# Design review: a minibinder for 8-oxo-dGTP diphosphatase

The starting design is a 92-residue minibinder that rests its second and third helices against 8-oxo-dGTP diphosphatase from an unclassified Rickettsiales bacterium.

Target sequence: MNVAAAILIYNDKILGFKRKPSKNKYTSCKYEFPGGKVKKNEKIQDTLRREIKEELDLDLGKTTLFFQNDYTYPEFSVSLHFYISRLNKLNFSLKEHIEFKTLEVKDLRTVDWLLADYPVIKYIEGNTSLLKELI

Starting design: NEEALAKEVLAKFKRAQELISQIRAELAKLKGPNPAEAKAKLKALLREFLDLVDELYQQIQDMNPENAKKFRSEADKFFDKLQEFAKIVRAN

Predicted complex (target, then binder):
Amino acid sequence: MNVAAAILIYNDKILGFKRKPSKNKYTSCKYEFPGGKVKKNEKIQDTLRREIKEELDLDLGKTTLFFQNDYTYPEFSVSLHFYISRLNKLNFSLKEHIEFKTLEVKDLRTVDWLLADYPVIKYIEGNTSLLKELI
Amino acid sequence: NEEALAKEVLAKFKRAQELISQIRAELAKLKGPNPAEAKAKLKALLREFLDLVDELYQQIQDMNPENAKKFRSEADKFFDKLQEFAKIVRAN
Repeated sequence: MNVAAAILIYNDKILGFKRKPSKNKYTSCKYEFPGGKVKKNEKIQDTLRREIKEELDLDLGKTTLFFQNDYTYPEFSVSLHFYISRLNKLNFSLKEHIEFKTLEVKDLRTVDWLLADYPVIKYIEGNTSLLKELI
Repeated sequence: NEEALAKEVLAKFKRAQELISQIRAELAKLKGPNPAEAKAKLKALLREFLDLVDELYQQIQDMNPENAKKFRSEADKFFDKLQEFAKIVRAN
């Protein structure tokens, strides 16, 4: 299973989006990078743009692949593809999330992320210069 | 308070080490006479390990920044071990 996710950057800060309350304790009220599952016969970047439009009512500008990793649940595996996209304005709508935060890299661990996102959090923490180069 | 939170996290680190030992022992049994029983136990142990790592991150995020540094590196090690074991169990 392939997932596309957006690391949205505004004023050199990273956006995290808080999921709605749910019965699933592993996802309920956790912060995430917004995105979704790649549909059959859909290109990964088309998935990214479709999911972000659906979740945030936002048309992404340039996207750049930043990080890819596999995450293994007990029952299945996910290939996660994280794309960076810079925002000039915070003019989106929270259609699926209950809040968002703009976080400096040093503050990423001040919120509770989906477990599957900790590898990219760790990568960001170790590669701050690369992140700044990619806009 | 901060001291109580740190004690809870340290106790969870201890339990995580015990889980690693238990999972390694059960992995060896996959080549034994009852591999289905070993796999069932591994799934239960992995669920407990997953819950423990999830709780560790929740508790560490509530710590002051100085204390959080000391515990974050260790939690990341347990996360990596959880992923390693989950991959092995899925392959069998």

Binder helix 2 runs from target Lys25 and Tyr26, across Leu115 and Tyr118, to the loop carrying Asp112. Helix 3 forms salt bridges with target Arg109 and Lys122, then follows the target's strands past Tyr71, Thr72 and Ser77. Every structure and binding outcome here comes from computation rather than experiment.

## Round 1: Lys43Arg, Leu50Val, Tyr57Gln

Binder Lys43 has no consistent partner, Leu50 lies against target Tyr26 and Leu115, and binder Tyr57 covers target Leu115 and Tyr118. With these edits, predicted binding deteriorates sharply versus the running best, which remains the starting design.

No reliable pose emerges. Two edits reduce the nonpolar cover over target Leu115, a plausible cause, though their effects cannot be separated.

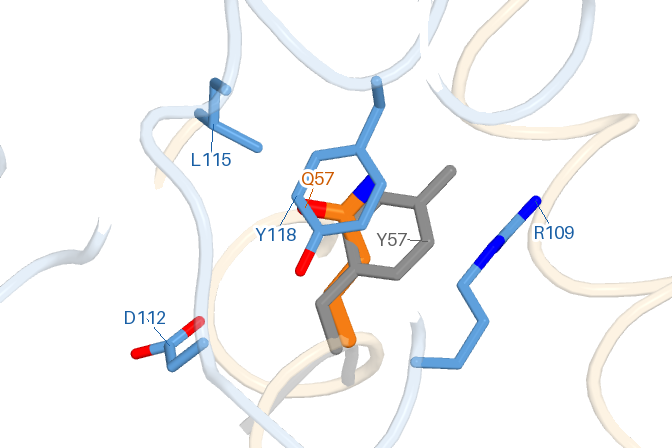
Tyr57Gln is drawn on the starting pose, with the old side chain gray, the new one orange, and target Arg109, Asp112, Leu115 and Tyr118 blue. Dashes in these pictures mark polar contacts in a single prediction; the text follows the consensus of the predictions, so the two can differ.

## Round 2: Asp76His, Lys87Tyr, Arg90Lys

Binder Asp76 forms a salt bridge with target Arg109. Binder Lys87 and Arg90 touch target Thr72, and the arginine also meets Phe76 and hydrogen-bonds to Ser77 and the Glu75 backbone. For this variant, the predicted strength of binding shrinks greatly.

The binder cannot be placed with confidence. Histidine removes a complementary charge, and lysine offers fewer hydrogen bonds than arginine, so either could contribute.

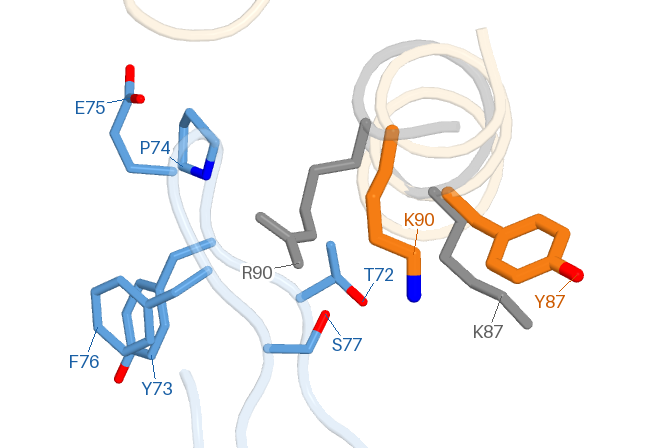
Arg90Lys and Lys87Tyr appear beside the target stretch from Thr72 to Ser77.

## Round 3: Leu50Gln, Asp54Phe, Lys87Arg

Binder Leu50 contacts target Tyr26 and Leu115, and binder Lys87 meets Thr72. Binder Asp54 pairs with target Lys30 and touches Leu115, close to the like-charged Asp112. Binding-wise, the variant is predicted to be severely impaired.

There is no dependable pose to explain why. A rigid phenyl ring may fit poorly among the charged groups around position 54.

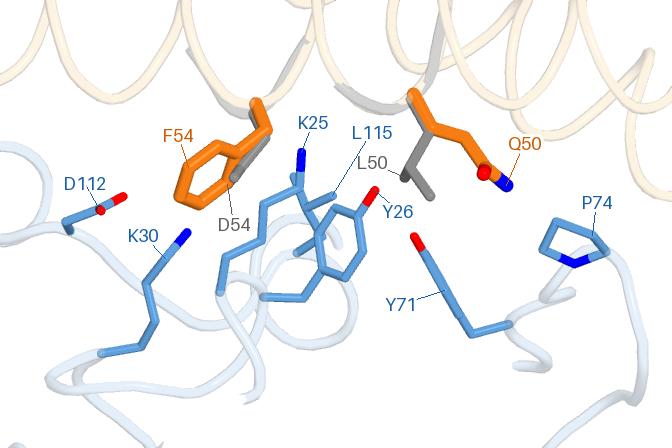
Asp54Phe and Leu50Gln are shown with target Tyr26, Lys30, Asp112 and Leu115.

## Round 4: Arg47Trp, Asp76Tyr

Binder Arg47 only grazes target Tyr26 and Pro74, while binder Asp76 pairs with target Arg109. The computed binding outcome, compared with the running best, is a large loss.

The variant's placement is uncertain. As in round 2, the acid facing target Arg109 is gone, although the bulk of two new aromatic side chains may also matter.

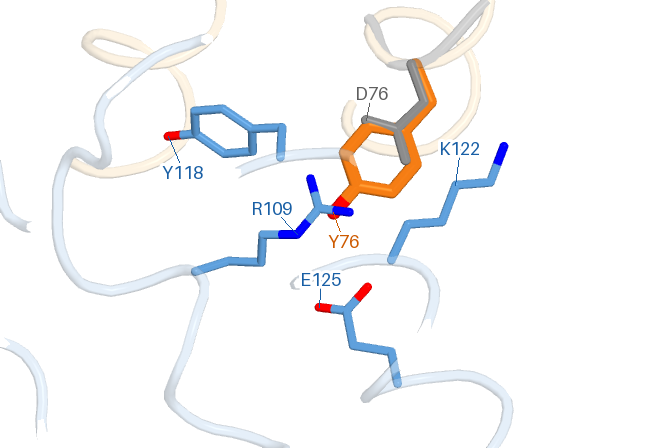
Asp76Tyr is shown with target Arg109, Tyr118, Lys122 and Glu125.

## Round 5: Asp51Phe, Gln83Lys, Arg90Val

Binder Asp51 pairs with target Lys25 and hydrogen-bonds to Tyr26. Binder Gln83 bonds to the target's Thr72 backbone, and binder Arg90 to Ser77 and the Glu75 backbone. These edits push predicted binding far downward.

No convincing complex results. Polar contacts on both helices are altered together, probably removing several of the interactions that align the binder.

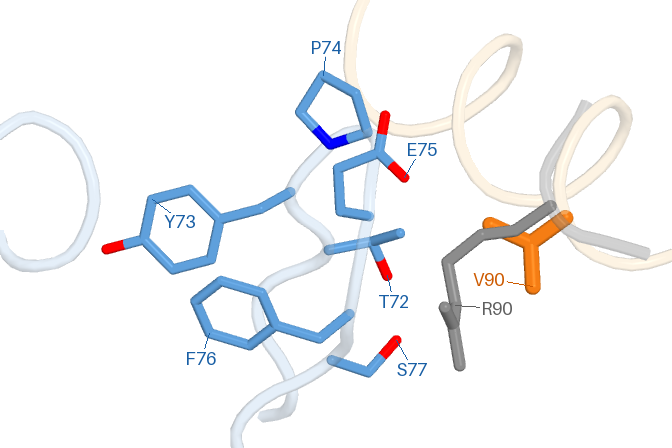
Arg90Val appears with target Thr72, Glu75, Phe76 and Ser77.

## Round 6: Arg47Lys, Gln61Ile, Asp76Glu

Binder Arg47 skims target Tyr26 and Pro74, and binder Asp76 pairs with Arg109. Binder Gln61 rests on target Thr110 and Val111 and hydrogen-bonds to the Asp112 backbone. Modelled binding deteriorates steeply versus the running best.

The pose is unresolved even though every charge is preserved. Isoleucine's inability to make that hydrogen bond, or glutamate's extra length, may be responsible.

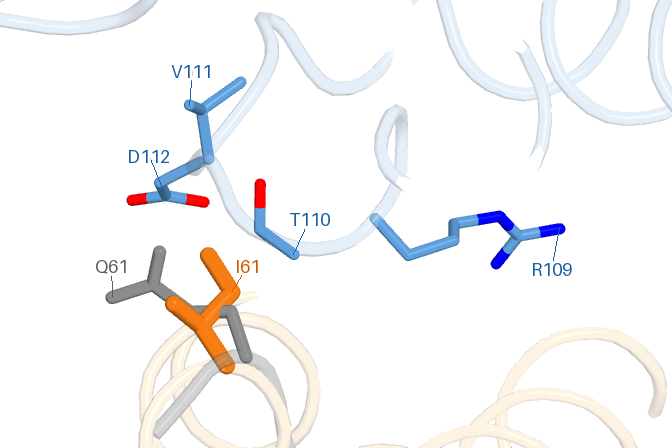
Gln61Ile is shown beside target Arg109, Thr110, Val111 and Asp112.

## Round 7: Val53Ala, Asp76Ser, Phe79Leu

Binder Val53 brushes target Leu115, binder Asp76 pairs with Arg109, and binder Phe79 sits against target Tyr71, Leu115 and Pro119. For this variant, the expected strength of binding shrinks drastically.

No trustworthy pose is found. All three side chains become smaller and position 76 again loses its charge, so weaker packing and a missing salt bridge are both candidates.

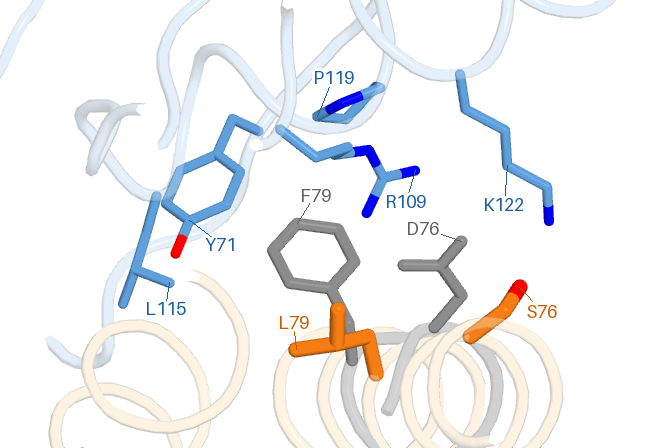
Phe79Leu and Asp76Ser appear with target Tyr71, Arg109, Leu115, Pro119 and Lys122.

## Round 8: Tyr57Asp

Binder Tyr57 lies over target Leu115 and Tyr118. In predicted binding, the Tyr57Asp variant is badly impaired.

This edit alone leaves the binder without a reliable placement. A short, charged side chain probably cannot cover the hydrophobic patch, and it is costly to bury. Round 1, which also removes the ring, is consistent with this reading.

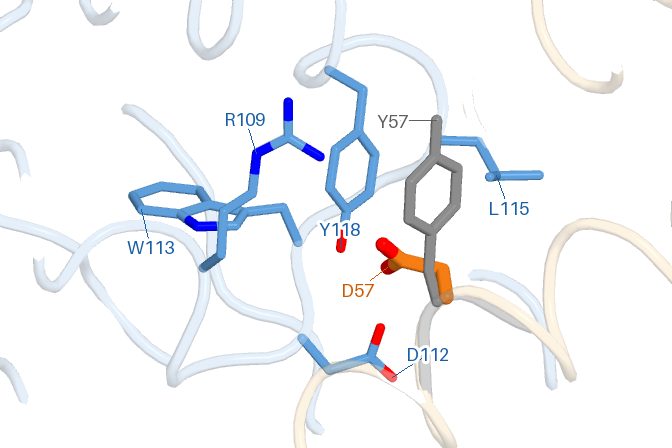
Tyr57Asp is shown with target Asp112, Trp113, Leu115 and Tyr118.

## Round 9: Phe79Glu, Gln83Glu

Binder Phe79 contacts target Tyr71, Leu115 and Pro119, while binder Gln83 touches Tyr71 and bonds to the Thr72 backbone. Against the running best, still the starting design, the predicted outcome is a heavy loss.

The binder adopts a different pose, in which neither glutamate keeps a consistent contact. Two charges facing a largely nonpolar surface probably make the original arrangement unfavorable.

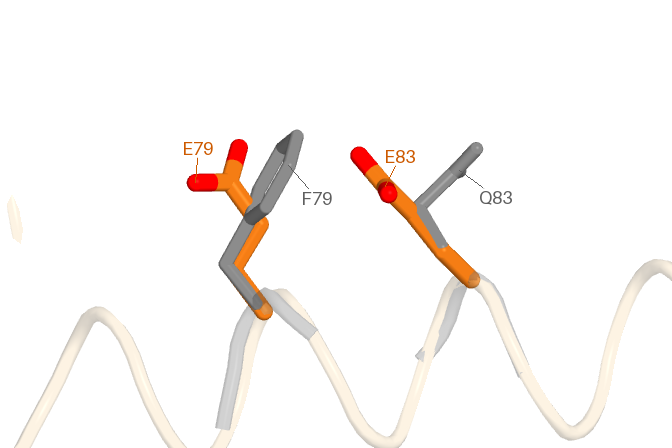
The binder edits Phe79Glu and Gln83Glu are seen in close-up.

## Round 10: Arg47Phe

Binder Arg47 makes only glancing contact with target Tyr26 and Pro74. Arg47Phe pushes predicted binding upward, and the variant becomes the running best.

The new ring packs against target Pro74 and Glu75, and binder Leu46 and Leu50 now reach Pro74 too. Aromatic rings pair well with proline, so the gain likely comes from a small hydrophobic cluster forming around this loop.

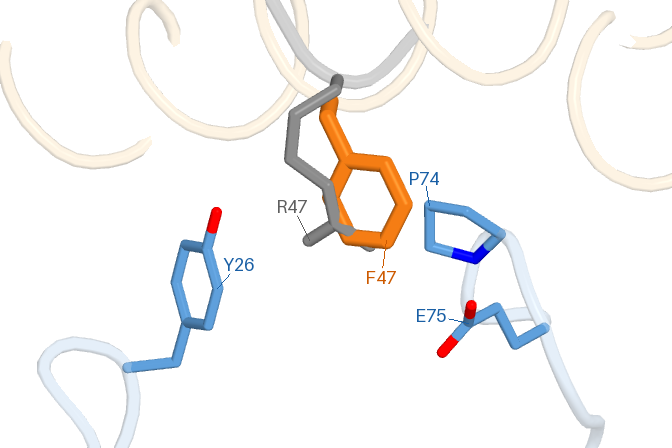
Arg47Phe is shown with target Tyr26, Pro74 and Glu75.

## Round 11: Val53Thr, Asp54Ile

In the starting pose, binder Val53 lightly touches target Leu115, while binder Asp54 contacts that leucine and pairs with target Lys30. Computed binding deteriorates severely versus the running best.

No pose is well supported. The lost salt bridge may matter, as may the fit of a β-branched isoleucine or the added polarity of threonine.

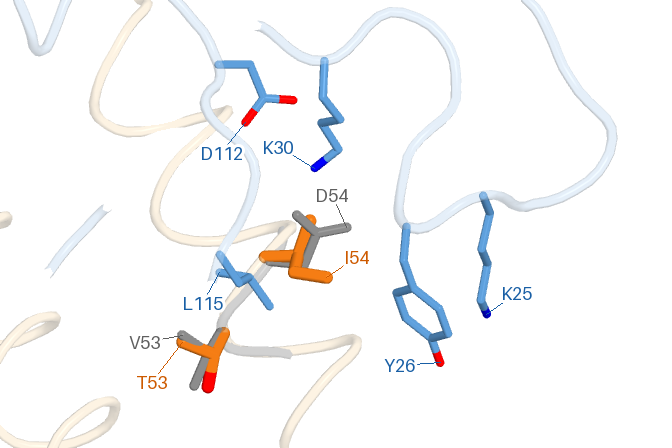
Asp54Ile and Val53Thr appear with target Lys25, Tyr26, Lys30, Asp112 and Leu115.

## Round 12: Gln61Arg, Phe79Leu

In the running best, binder Gln61 touches target Val111 and Asp112, bonding to the latter's backbone. Binder Phe79 contacts target Tyr71, Leu115, Tyr118 and Pro119. The predicted strength of binding grows, and both edits are carried forward.

Binder Arg61 loses the hydrogen bond but spans target Thr110, Val111 and Asp112, while Leu79 keeps only target Tyr71. A positive charge beside Asp112 plausibly helps, although neither edit is isolated. Phe79Leu is tolerated here, so it need not be the cause of the loss in round 7.

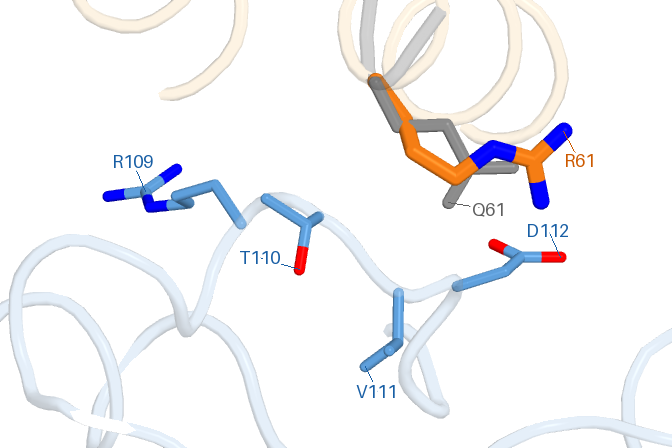
Gln61Arg is shown with target Arg109, Thr110, Val111 and Asp112.

## Round 13: Gln83Glu

Binder Gln83 rests on target Tyr71 and Thr72 and hydrogen-bonds to the Thr72 backbone. Binding-wise, the variant is predicted to be impaired, and it is set aside.

Glutamate retains only the Tyr71 contact. It has nearly the shape of glutamine but carries a charge and lacks the amide's hydrogen-bond donor, suggesting that the backbone bond matters.

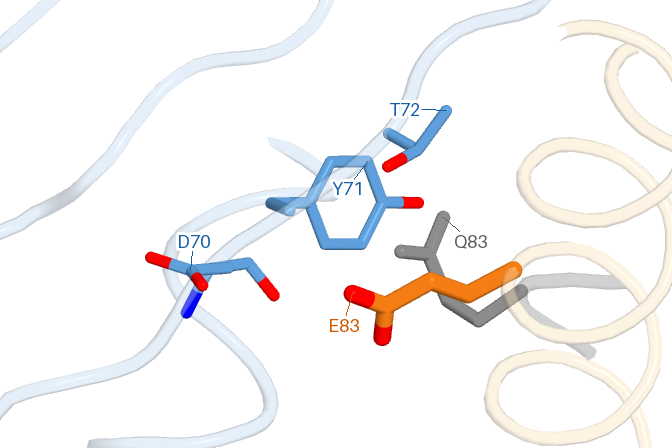
Gln83Glu appears beside target Asp70, Tyr71 and Thr72.

## Round 14: Arg61Ala, Asp76Arg

Binder Arg61 lies along target Thr110, Val111 and Asp112, and binder Asp76 pairs with target Arg109. The modelled binding outcome, relative to the running best, is a major loss.

The complex has no dependable geometry. Alanine is probably too short to reach the loop, while the new arginine would face a like charge on the target.

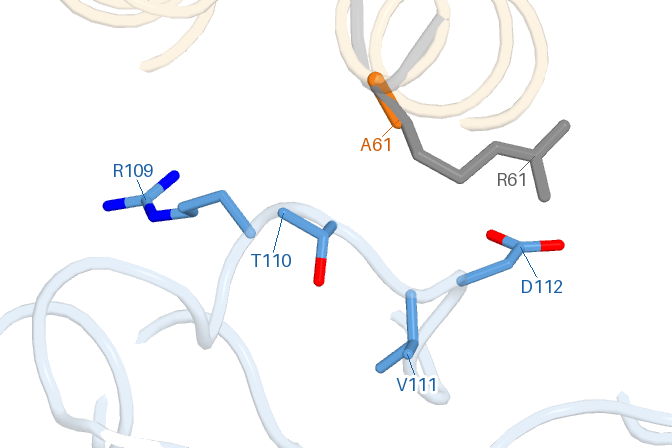
Arg61Ala is shown with the target stretch from Arg109 to Asp112.

## Round 15: Leu50Glu, Asp54Met, Arg90Leu

Binder Leu50 contacts target Tyr26, Pro74 and Leu115. Binder Asp54 pairs with target Lys30 and touches Leu115, near Asp112. Binder Arg90 meets target Thr72 and Phe76 and hydrogen-bonds to Ser77 and the Glu75 backbone. Together, the edits push expected binding upward, and all three enter the running best.

Glu50 keeps only target Tyr26, Met54 lies against target Lys25 and Tyr26, and Leu90 covers target Thr72, Glu75, Phe76 and Ser77. Binder Asp76 also gains contact with target Lys122. New packing and relief of the repulsion from Asp112 may outweigh the lost polar bonds. Phenylalanine and isoleucine at position 54 would also relieve that repulsion, so methionine's flexibility or the accompanying edits may make the difference.

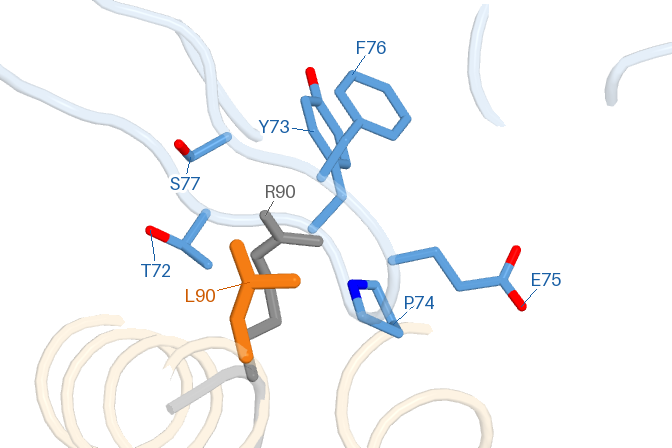
Arg90Leu is shown with target Thr72, Glu75, Phe76 and Ser77.

## Round 16: Arg61Glu

Binder Arg61 now forms a salt bridge with target Asp112, besides touching Thr110 and Val111. With Arg61Glu, predicted binding deteriorates dramatically versus the running best.

No credible pose remains. Reversing the charge likely turns attraction to Asp112 into repulsion, which agrees with the reading of round 12.

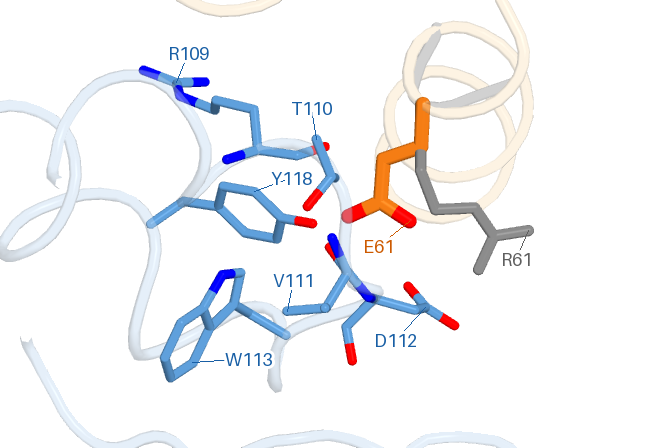
Arg61Glu appears with target Arg109, Thr110, Val111 and Asp112.

## Round 17: Leu46Ala, Arg72Pro, Gln83Asp

Binder Leu46 touches target Pro74, and binder Arg72 lies against the like-charged target Arg109. Binder Gln83 contacts target Tyr71 and bonds to the Thr72 backbone. For this variant, the computed strength of binding shrinks sharply.

The binder's position is undetermined. Proline removes a possible repulsion but may disrupt helix 3, and the other two edits shorten side chains that reach the target.

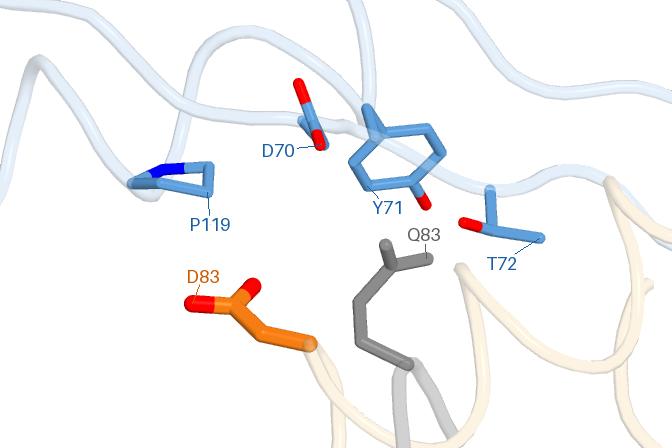
Gln83Asp is shown with target Asp70, Tyr71, Thr72 and Pro119.

## Round 18: Gln83Leu

Binder Gln83 combines packing against target Tyr71 and Thr72 with its bond to the Thr72 backbone. In modelled binding, the variant is impaired, so glutamine stays.

Leucine keeps both packing contacts but cannot form the hydrogen bond. Glutamate in round 13 also loses that bond, making it the likeliest shared explanation.

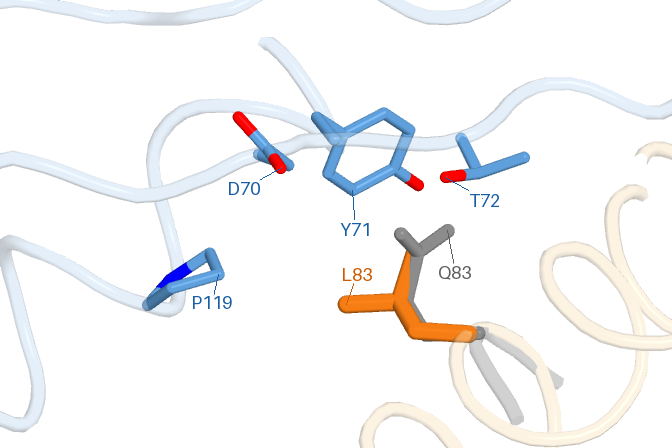
Gln83Leu appears with target Asp70, Tyr71, Thr72 and Pro119.

## The resulting design

The overall best is the round 15 design, carrying Arg47Phe, Leu50Glu, Asp54Met, Gln61Arg, Phe79Leu and Arg90Leu. It is predicted to bind far better than the start, and its interface is modelled with confidence.

Final design: NEEALAKEVLAKFKRAQELISQIRAELAKLKGPNPAEAKAKLKALLFEFEDLVMELYQQIRDMNPENAKKFRSEADKFLDKLQEFAKIVLAN

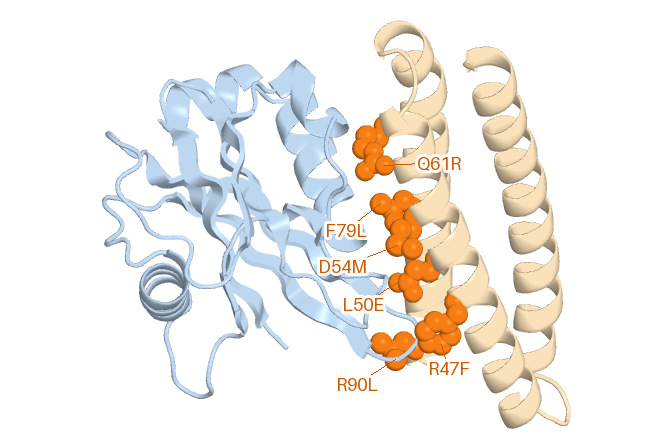
The whole final complex shows the target in pale blue and the binder in pale orange, with side chains that differ from the start as orange spheres.

## What this target wants from a binder

On binder helix 2, the predictions favor an aromatic ring at position 47 against target Pro74, tyrosine at 57 over target Leu115 and Tyr118, and arginine at 61 beside target Asp112. On helix 3, they favor glutamine at 83, hydrogen-bonded to the target's Thr72 backbone. Each of these preferences has support from a single-edit variant.

Grouped edits give weaker support to aspartate at binder position 76, facing target Arg109, since every variant that replaces it fares much worse. They also point to flexible methionine at 54 and leucine at 90. Position 79 appears to need a hydrophobic side chain, and in the final model its leucine reaches target Tyr71, Leu115 and Pro119. Binder Asp51 keeps its bonds to target Lys25 and Tyr26, though it is never tested alone.

The predictions argue against acids at binder positions 57, 61 and 83, and against trading the hydrogen bond at 83 for packing alone. More tentatively, they disfavor an acid at 79 and a proline within helix 3.